# Tuning a minibinder against a phage ABA sandwich domain protein

The target is the phage ABA sandwich domain-containing protein from Novosphingobium resinovorum.

Target sequence: MPWNATSTQIAEALRTADAPSREIDDRIWRWVNEKQWGVKGWRYDLEEAPRYTESVDAALTLLPLCDTGERFDYVLEHINGGLTIGCQVGTNDPDAVVFGCNDASAISRACLVAHHREFGR

Starting binder: MKKFKRLTPEERAKRRAELIEQMQVVLDELEELLGDDPDSKEGQILKQMKENFRDLMKEDDSFETIAAMNQLLDNMRNFLERARRRRQ

The two are predicted to dock like this:
């Protein structure tokens, strides 16, 4: 995955991952700093990436903000005894559900998809 | 799950003014804490935040712009909190 990966490229990596990944976490952290905060590289050199692919709390920080200041709502579903984990962010469209290998990865992927859908990033 | 309620134009204008005031307060606190150190990583981040703030103030009060202002304010507050912790 390229160093300057887009939200779509990161979401694709999350789709194919079978476990938490510090490489994916680092790419999300870079995307957050560069695309959301407009800060070049040194903040992610100053601070370690949150564990977006492992921690639900970390993944939830990726939820887009509304003009009200509230985070988008999300729906997380465990299907087939937890073997299939789906998530959608800021939409009721069942076709918008995306899957991940665990709760945090599904949430992270759904957040990145929502950012692309709503803001083009 | 909501597709979420957007603010009216009047509500966005009011929200924009509130966000500008709040961001200015946080930027003032950051300047007091960090000082003027353009060679440090923290100083460079603060400079970029000020540029982003200035750029957003030139924008309209669309949904996208106000959402971006909320995100920048959240970023500023997080940065301030972490900068304070590093000085413990």
């Amino acid at each position: 995955m390229p160093w300057n990966a887009t939200s779509t490229q990161i979401a694709e990596a999350l789709r194919t991952a079978d476990a938490p990944s510090r490489e994916i976490d680092d790419r999300i952290w870079r995307w957050v700093n560069e695309k959301q905060w407009g800060v070049k590289g040194w903040r992610y050199d100053l601070e370690e990436a949150p564990r977006y692919t492992e921690s639900v709390d970390a993944a939830l920080t990726l939820l887009p903000l509304c003009d009200t200041g509230e985070r988008f709502d999300y729906v997380l579903e465990h299907i087939n005894g937890g073997l299939t984990i789906g998530c959608q962010v800021g939409t009721n469209d069942p076709d918008a559900v995306v899957f991940g290998c665990n709760d945090a990865s599904a949430i992270s992927r759904a957040c990145l998809v929502a950012h692309h859908r709503e803001f083009g990033r | 799950m909501k597709k979420f309620k957007r603010l009216t134009p009047e509500e966005r204008a009011k929200r924009r003014a509130e966000l500008i005031e709040q961001m200015q307060v946080v930027l003032d606190e950051l300047e007091e804490l960090l000082g003027d150190d353009p060679d440090s990583k923290e100083g460079q981040i603060l400079k970029q935040m000020k540029e982003n703030f200035r750029d957003l103030m030139k924008e309209d009060d669309s949904f996208e712009t106000i959402a971006a202002m909320n995100q920048l304010l959240d970023n500023m507050r997080n940065f301030l909190e972490r900068a304070r912790r590093r000085r413990q």

Every structure and binding effect described here is a computer prediction, not a measurement.

## The target's Asp67 loop and Phe119

The first mutant is p.Arg12Tyr/p.Ala67Val. In the starting binder, Arg12 on helix 1 forms a salt bridge with target Asp67, and Ala67 on helix 3 rests against target Phe119. The modelled interface deteriorates sharply, and the binder can no longer be placed reliably. Loss of the charge pair or crowding by the branched valine could be responsible.

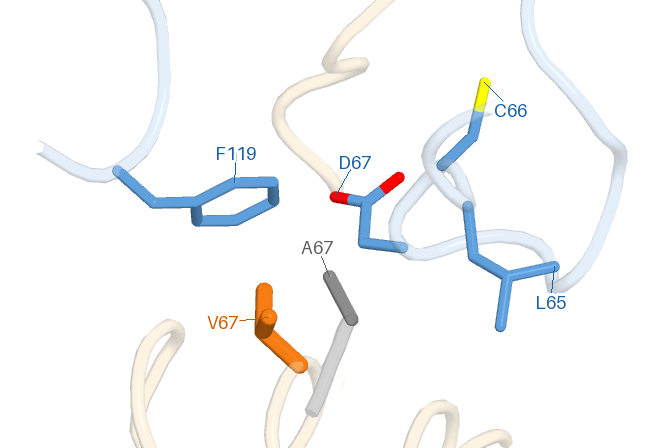
Close-up of p.Ala67Val, with the old side chain gray, the new one orange, and target Leu65, Cys66, Asp67 and Phe119 blue. In every panel, a dashed line is a polar contact in that particular model; the description keeps to bonds found in a majority of the models.

Also made from the starting design, p.Ile45Ala/p.Ala67Trp changes the same alanine along with Ile45 on helix 2, which lies against target Val39, Trp42 and Arg43. Again the modelled interface deteriorates severely, with no dependable binding arrangement. Tryptophan may be too large for its site, while alanine probably covers less of the target than isoleucine does.

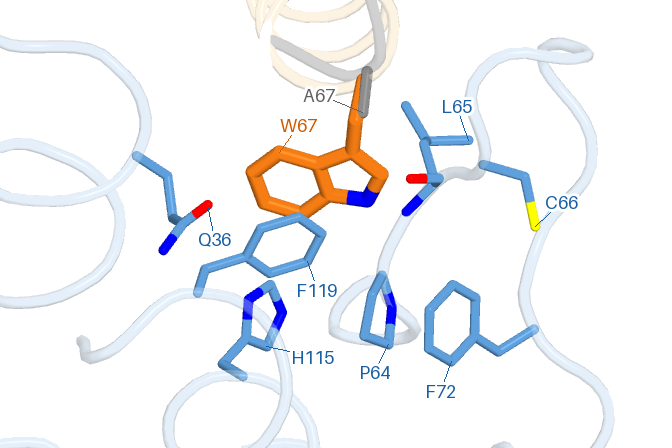
The p.Ala67Trp change laid onto the earlier pose, near target Leu65, Cys66, Phe72, His115 and Phe119.

In p.Leu7Asp/p.Arg15Ile, the outgoing Leu7 contacts target Asp67 and Thr68 and hydrogen-bonds to that aspartate through its backbone, while Arg15 only grazes the same loop. A large deterioration of the modelled interface follows, leaving no trustworthy pose. Repulsion between the new aspartate and target Asp67 is a plausible contributor.

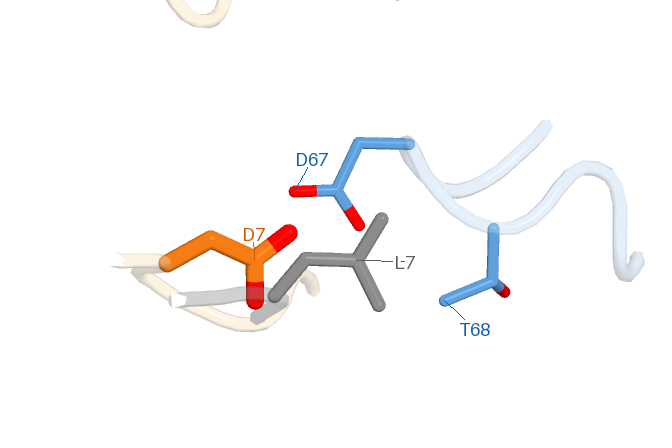
The p.Leu7Asp change beside target Asp67 and Thr68.

## The binder's N-terminal loop and the adjoining helices

The mutant p.Lys3Arg replaces a loop lysine that has no lasting contact with the target. The modelled interface improves, and this becomes the running best. Arg3 forms a salt bridge with target Asp73, lies along target Gly90, Thr91 and Asn92, and hydrogen-bonds to the last of these. Its backbone pairs with those of target Asp73 and Gly90. Nearby, binder Met1 trades packing for hydrogen bonds to target Thr91 and Asn92, and binder Lys2 gains a salt bridge to target Glu118. Since the charge is unchanged, arginine's flat, hydrogen-bonding guanidinium group probably makes the difference, settling the whole loop.

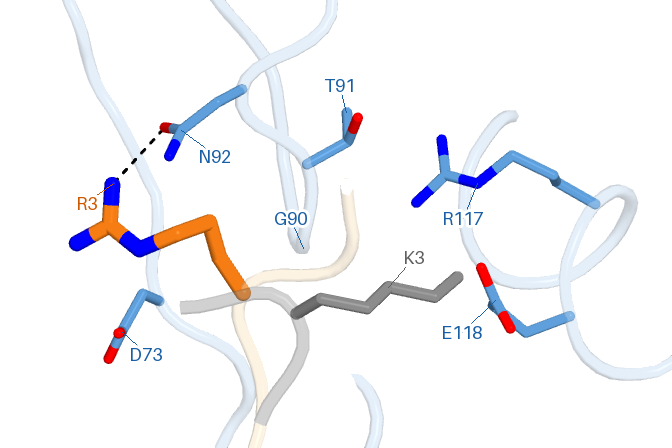
The p.Lys3Arg change among target Asp73, Gly90, Thr91 and Asn92.

Next, p.Phe63Leu/p.Arg82Ser alters helix 3, where Phe63 sits against target Cys66, Asp67 and Phe119, and Arg82 pairs with target Glu47. The modelled interface holds about level, so the running best stays. Both new side chains make only fleeting contact. Fresh hydrogen bonds from binder Arg15 to the backbone of target Asp67 and Thr68 may compensate.

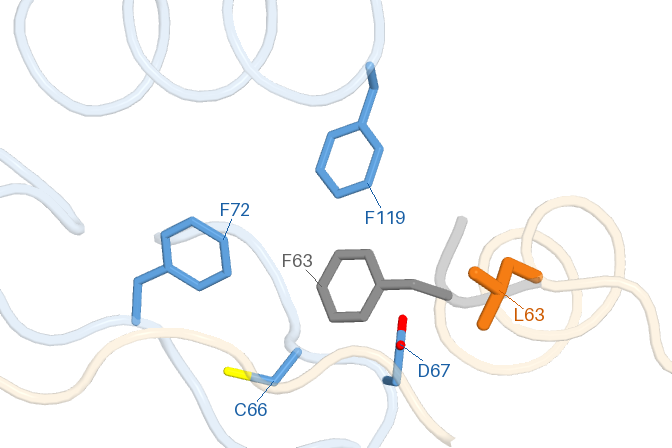
The p.Phe63Leu change with target Cys66, Asp67, Phe72 and Phe119.

With p.Leu7Asn/p.Arg12Gln, two partners of target Asp67 change: the leucine that leans on it and the arginine that balances its charge. The modelled interface deteriorates markedly. Asn7 and Gln12 both hydrogen-bond to that aspartate, but the salt bridge is gone, as are the bonds recently gained by binder Met1 and Lys2. Neutral amides seem a poor substitute for this combination of charge and hydrophobic packing.

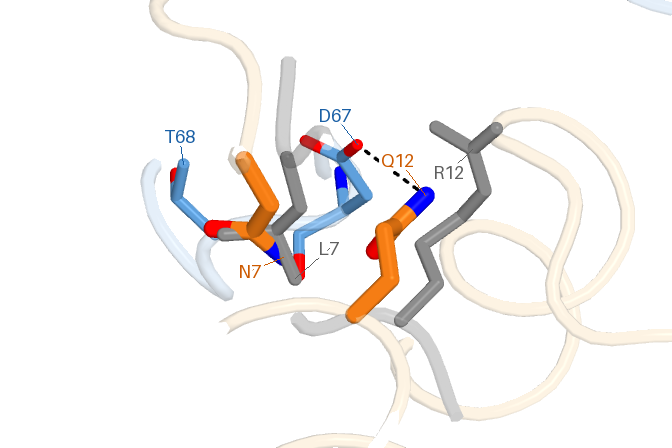
The p.Leu7Asn/p.Arg12Gln changes beside target Asp67 and Thr68.

The single change p.Arg6Leu removes a loop arginine that merely brushes target Asp67. Here the modelled interface deteriorates. Leu6 is equally peripheral, but binder Phe4 loses contact with target Glu118, and binder Lys5 with target Glu70. The arginine may help indirectly, through the loop's shape or by attraction to this acidic surface.

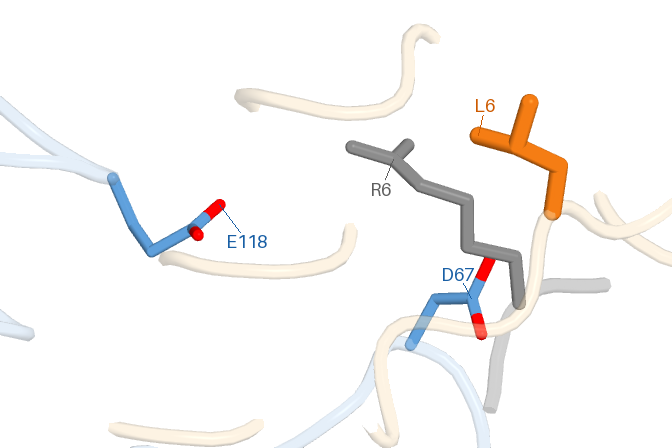
The p.Arg6Leu change with target Asp67 and Glu118.

In p.Phe4Tyr/p.Ala67Leu, the original Phe4 nestles among target Cys66, Phe72, Gly90 and Glu118, while binder Ala67 now only skims target residues 65 to 67 and Phe119. The deterioration of the modelled interface is large, and the binder shifts. Tyr4 hydrogen-bonds to the backbone of target Asp73 but leaves target Gly90 and Glu118, and Leu67 presses on target Cys66, Asp67 and Phe119. Extra bulk at either site may displace the binder.

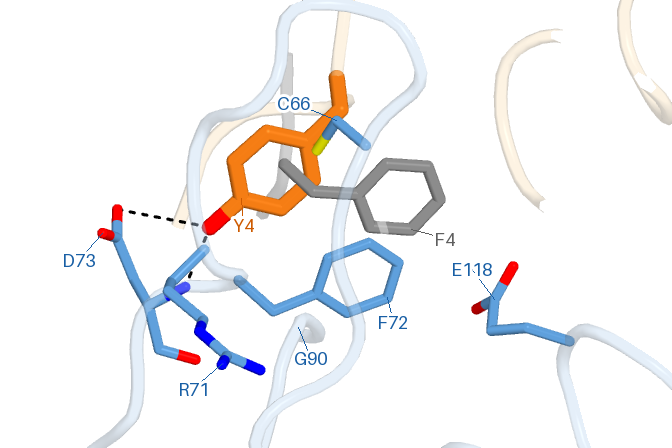
The p.Phe4Tyr change among target Cys66, Phe72, Asp73, Gly90 and Glu118.

The mutant p.Arg3Asn/p.Phe4Arg replaces that same phenylalanine and the arginine paired with target Asp73. The modelled interface deteriorates. Arg4 still contacts target Cys66 and Phe72 and forms a salt bridge with target Glu118, but Asn3 scarcely reaches target Asn92. The new charge pair apparently cannot repay the lost network.

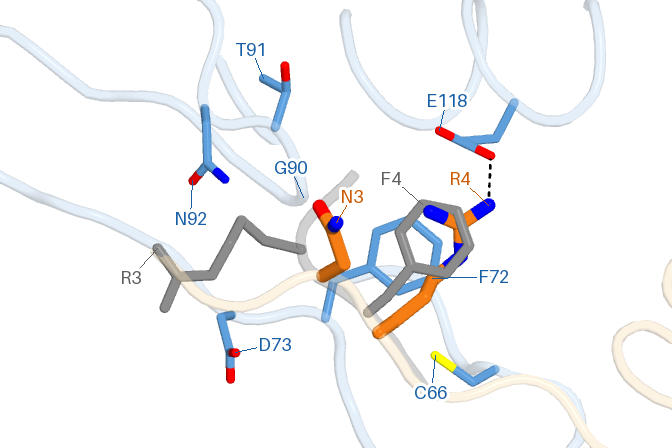
The p.Arg3Asn/p.Phe4Arg changes with target Cys66, Phe72, Asp73, Asn92 and Glu118.

Position 3 changes alone in p.Arg3Met, replacing the arginine that spans target Asp73 and residues 90 to 92. The result is a deterioration of the modelled interface. Met3 lies on target Gly90 and Thr91, without the salt bridge or backbone pairing. A long side chain thus seems insufficient without arginine's polar head.

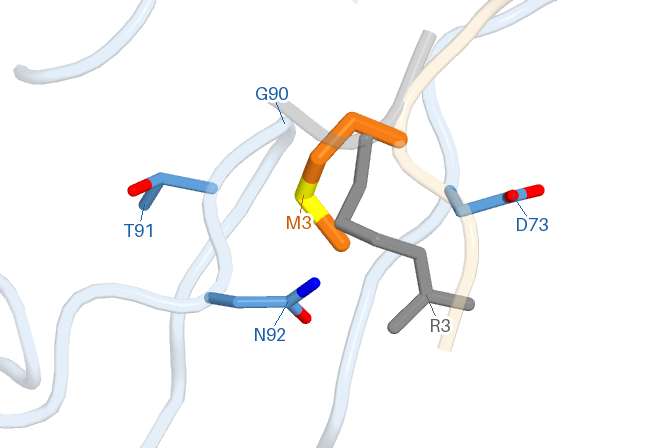
The p.Arg3Met change beside target Asp73, Gly90, Thr91 and Asn92.

## The surfaces around target Cys66, Trp42 and Asn92

In p.Gln48His/p.Phe63Tyr, Gln48 on helix 2 starts out lightly touching target Gly38, Val39 and Lys40, while Phe63 covers target Cys66, Asp67 and Phe119. The modelled interface deteriorates. His48 remains marginal, and Tyr63 loses target Phe119. Leucine at position 63 loses that contact too without an overall penalty, so this alone does not explain the result.

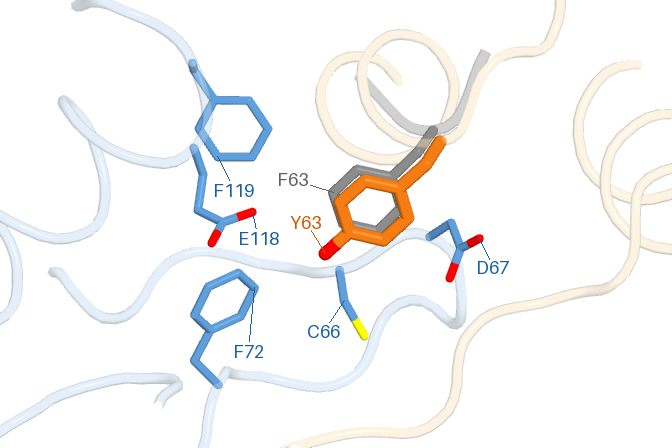
The p.Phe63Tyr change near target Cys66, Asp67 and Phe119.

The mutant p.Phe63Thr/p.Phe79Val exchanges two rings on helix 3, the same Phe63 and Phe79, which rests on target Trp42. The modelled interface deteriorates steeply. Neither replacement keeps a steady contact, and the binder moves. Both are small, beta-branched residues with modest helix propensity, so they may weaken the helix as well as its packing.

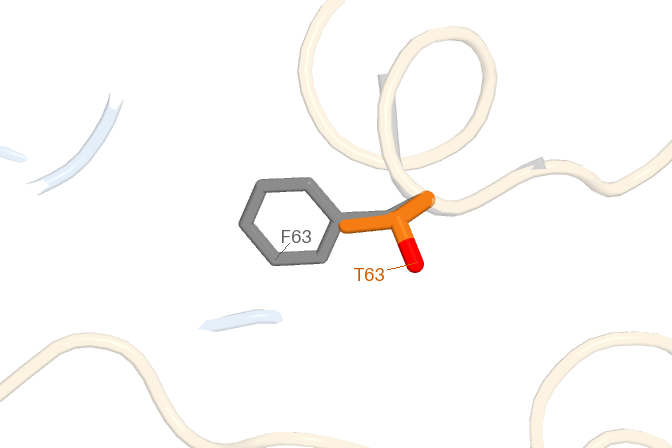
The p.Phe63Thr change, with the old binder laid onto the new pose and no target residue close enough to draw.

Back in the binder's loop, p.Phe4Asn/p.Leu7Gly replaces the ring beside target Cys66 and Phe72 and the leucine on target Asp67 and Thr68. A severe deterioration of the modelled interface comes with a shifted pose. Asn4 retains only target Phe72, and Gly7 has no lasting partner. The loop has probably lost its hydrophobic anchoring, and glycine may loosen it further.

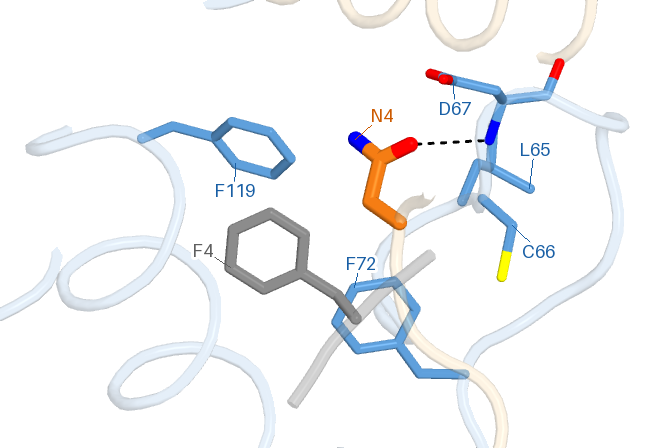
The p.Phe4Asn change, with the old binder laid onto the new pose, near target Cys66, Asp67, Phe72 and Phe119.

In p.Met1Thr/p.Arg3Tyr, the departing Met1 hydrogen-bonds through its backbone to target Thr91 and Asn92, and Arg3 links that loop with target Asp73. The modelled interface deteriorates. Thr1 hardly meets the target. Tyr3 lies along target residues 90 to 92 and hydrogen-bonds to the backbone of target Asn92, but, like methionine, it leaves target Asp73 without the salt bridge, which likely contributes.

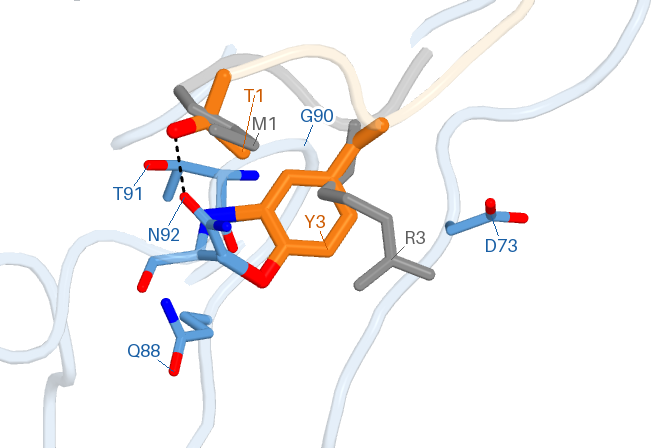
The p.Met1Thr/p.Arg3Tyr changes with target Asp73, Gly90, Thr91 and Asn92.

## The binder's helical face and N-terminal tip

The mutant p.Arg15Lys/p.Ile66Val changes an arginine on helix 1 that grazes target Asp67, Thr68 and Gly69, and an isoleucine on helix 3 that contacts target Asp67. The modelled interface improves, and both changes join the running best. Lys15 remains peripheral, Val66 keeps the contact, and binder Ala67 now sits against target Cys66, although contacts with target Trp37 and Gly38 are lost. Smaller side chains may allow a closer fit, but the contacts offer no clear explanation.

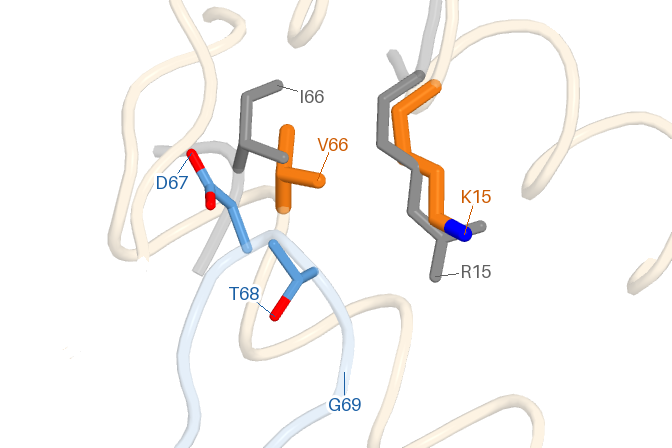
The p.Arg15Lys/p.Ile66Val changes around target Asp67, Thr68 and Gly69.

In p.Met1Ser/p.Glu64Lys, the backbone of Met1 initially pairs with target Asn92, while Glu64 on helix 3 touches target Phe119 and forms a salt bridge with target Arg121. An improvement in the modelled interface makes this the running best. Ser1 keeps the backbone bond, and Lys64 keeps the packing but not the salt bridge. Binder Lys15 gains a hydrogen bond to the backbone of target Thr68. Added positive charge may suit the target's nearby acidic residues, though neither change can be credited alone.

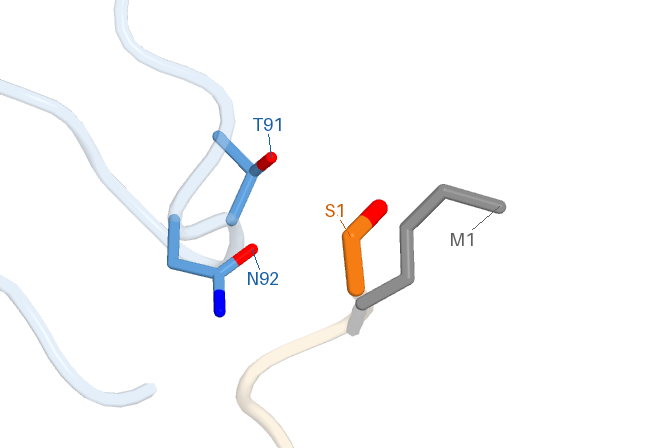
The p.Met1Ser change beside target Thr91 and Asn92.

On helix 3, p.Val66Ser/p.Gln71Lys replaces the valine against target Asp67 and a glutamine against target Gln36 and Leu65. The modelled interface deteriorates greatly. Both new residues keep those partners, and Lys71 even adds a hydrogen bond to target Gln36, though binder Lys15 loses its bond to target Thr68. The contacts hardly explain so large a drop, but burying a hydroxyl or a charge may be costly.

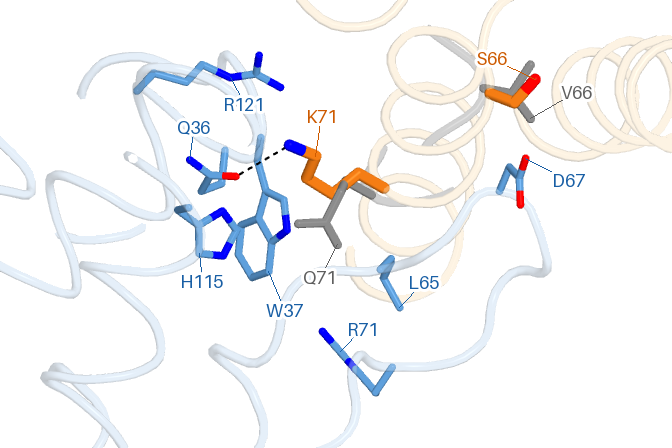
The p.Val66Ser/p.Gln71Lys changes near target Gln36, Trp37, Leu65, Asp67 and Arg71.

The change p.Ile45Val shortens a helix 2 residue that lies against target Trp42 and Arg43. The modelled interface is essentially unchanged, and the running best keeps isoleucine. Val45 contacts target Val39 and Trp42, suggesting that either branched hydrophobic side chain can serve this patch.

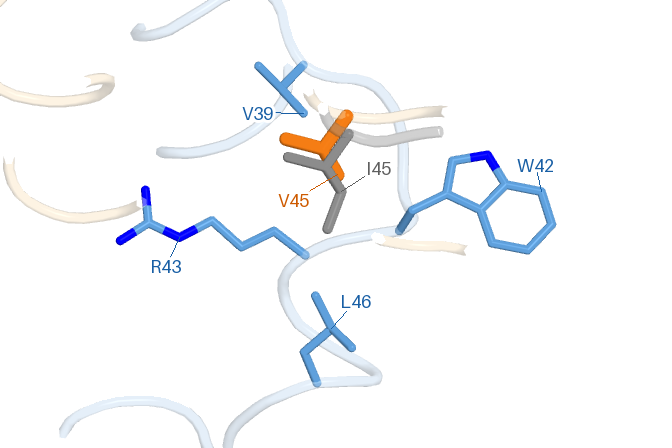
The p.Ile45Val change among target Val39, Trp42, Arg43 and Leu46.

## The whole interface

The overall best design carries p.Met1Ser/p.Lys3Arg/p.Arg15Lys/p.Glu64Lys/p.Ile66Val. Its modelled interface improves greatly on that of the starting binder and is predicted with confidence.

Final binder: SKRFKRLTPEERAKKRAELIEQMQVVLDELEELLGDDPDSKEGQILKQMKENFRDLMKEDDSFKTVAAMNQLLDNMRNFLERARRRRQ

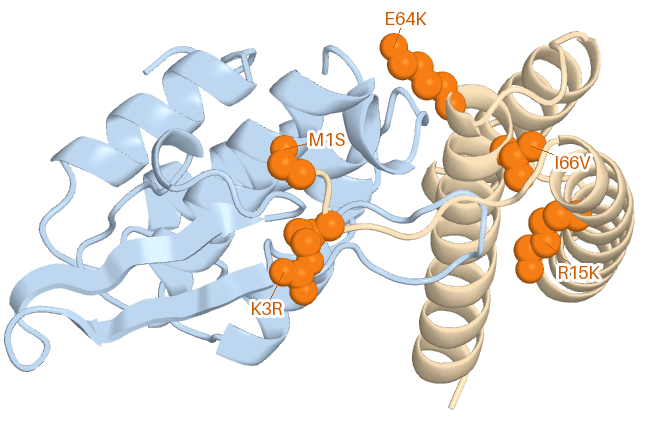
The final complex, with the target pale blue, the binder pale orange and the side chains that differ from the start as orange spheres.

The predictions favor a binder whose N-terminal loop lies closely along the target. Arginine at position 3, paired with target Asp73, outperforms both lysine and methionine. Phe4 and Leu7 appear to supply hydrophobic anchors beside target Cys66, Phe72 and Thr68. Positive side chains at binder positions 2, 5 and 12 complement target Glu118, Glu70 and Asp67, respectively.

On the helices, the favored design has a branched hydrophobic residue at position 45 against target Trp42, valine at 66 and a small alanine at 67. Binder Asn70 hydrogen-bonds to the backbone of target Cys66 and Asp67, and binder Asn75 and Asn78 to target Arg43, though no mutant tests these. Positions 1, 64 and 82 appear more forgiving, and position 63 tolerates leucine in one pairing.

The predictions argue against enlarging Ala67, putting polar residues or glycine at the hydrophobic anchors, removing the rings at 63 and 79 together, or neutralizing binder Arg3, Arg6 or Arg12. Most of these cautions come from paired changes, so they are firmest at positions 3 and 6, where single changes isolate the effect.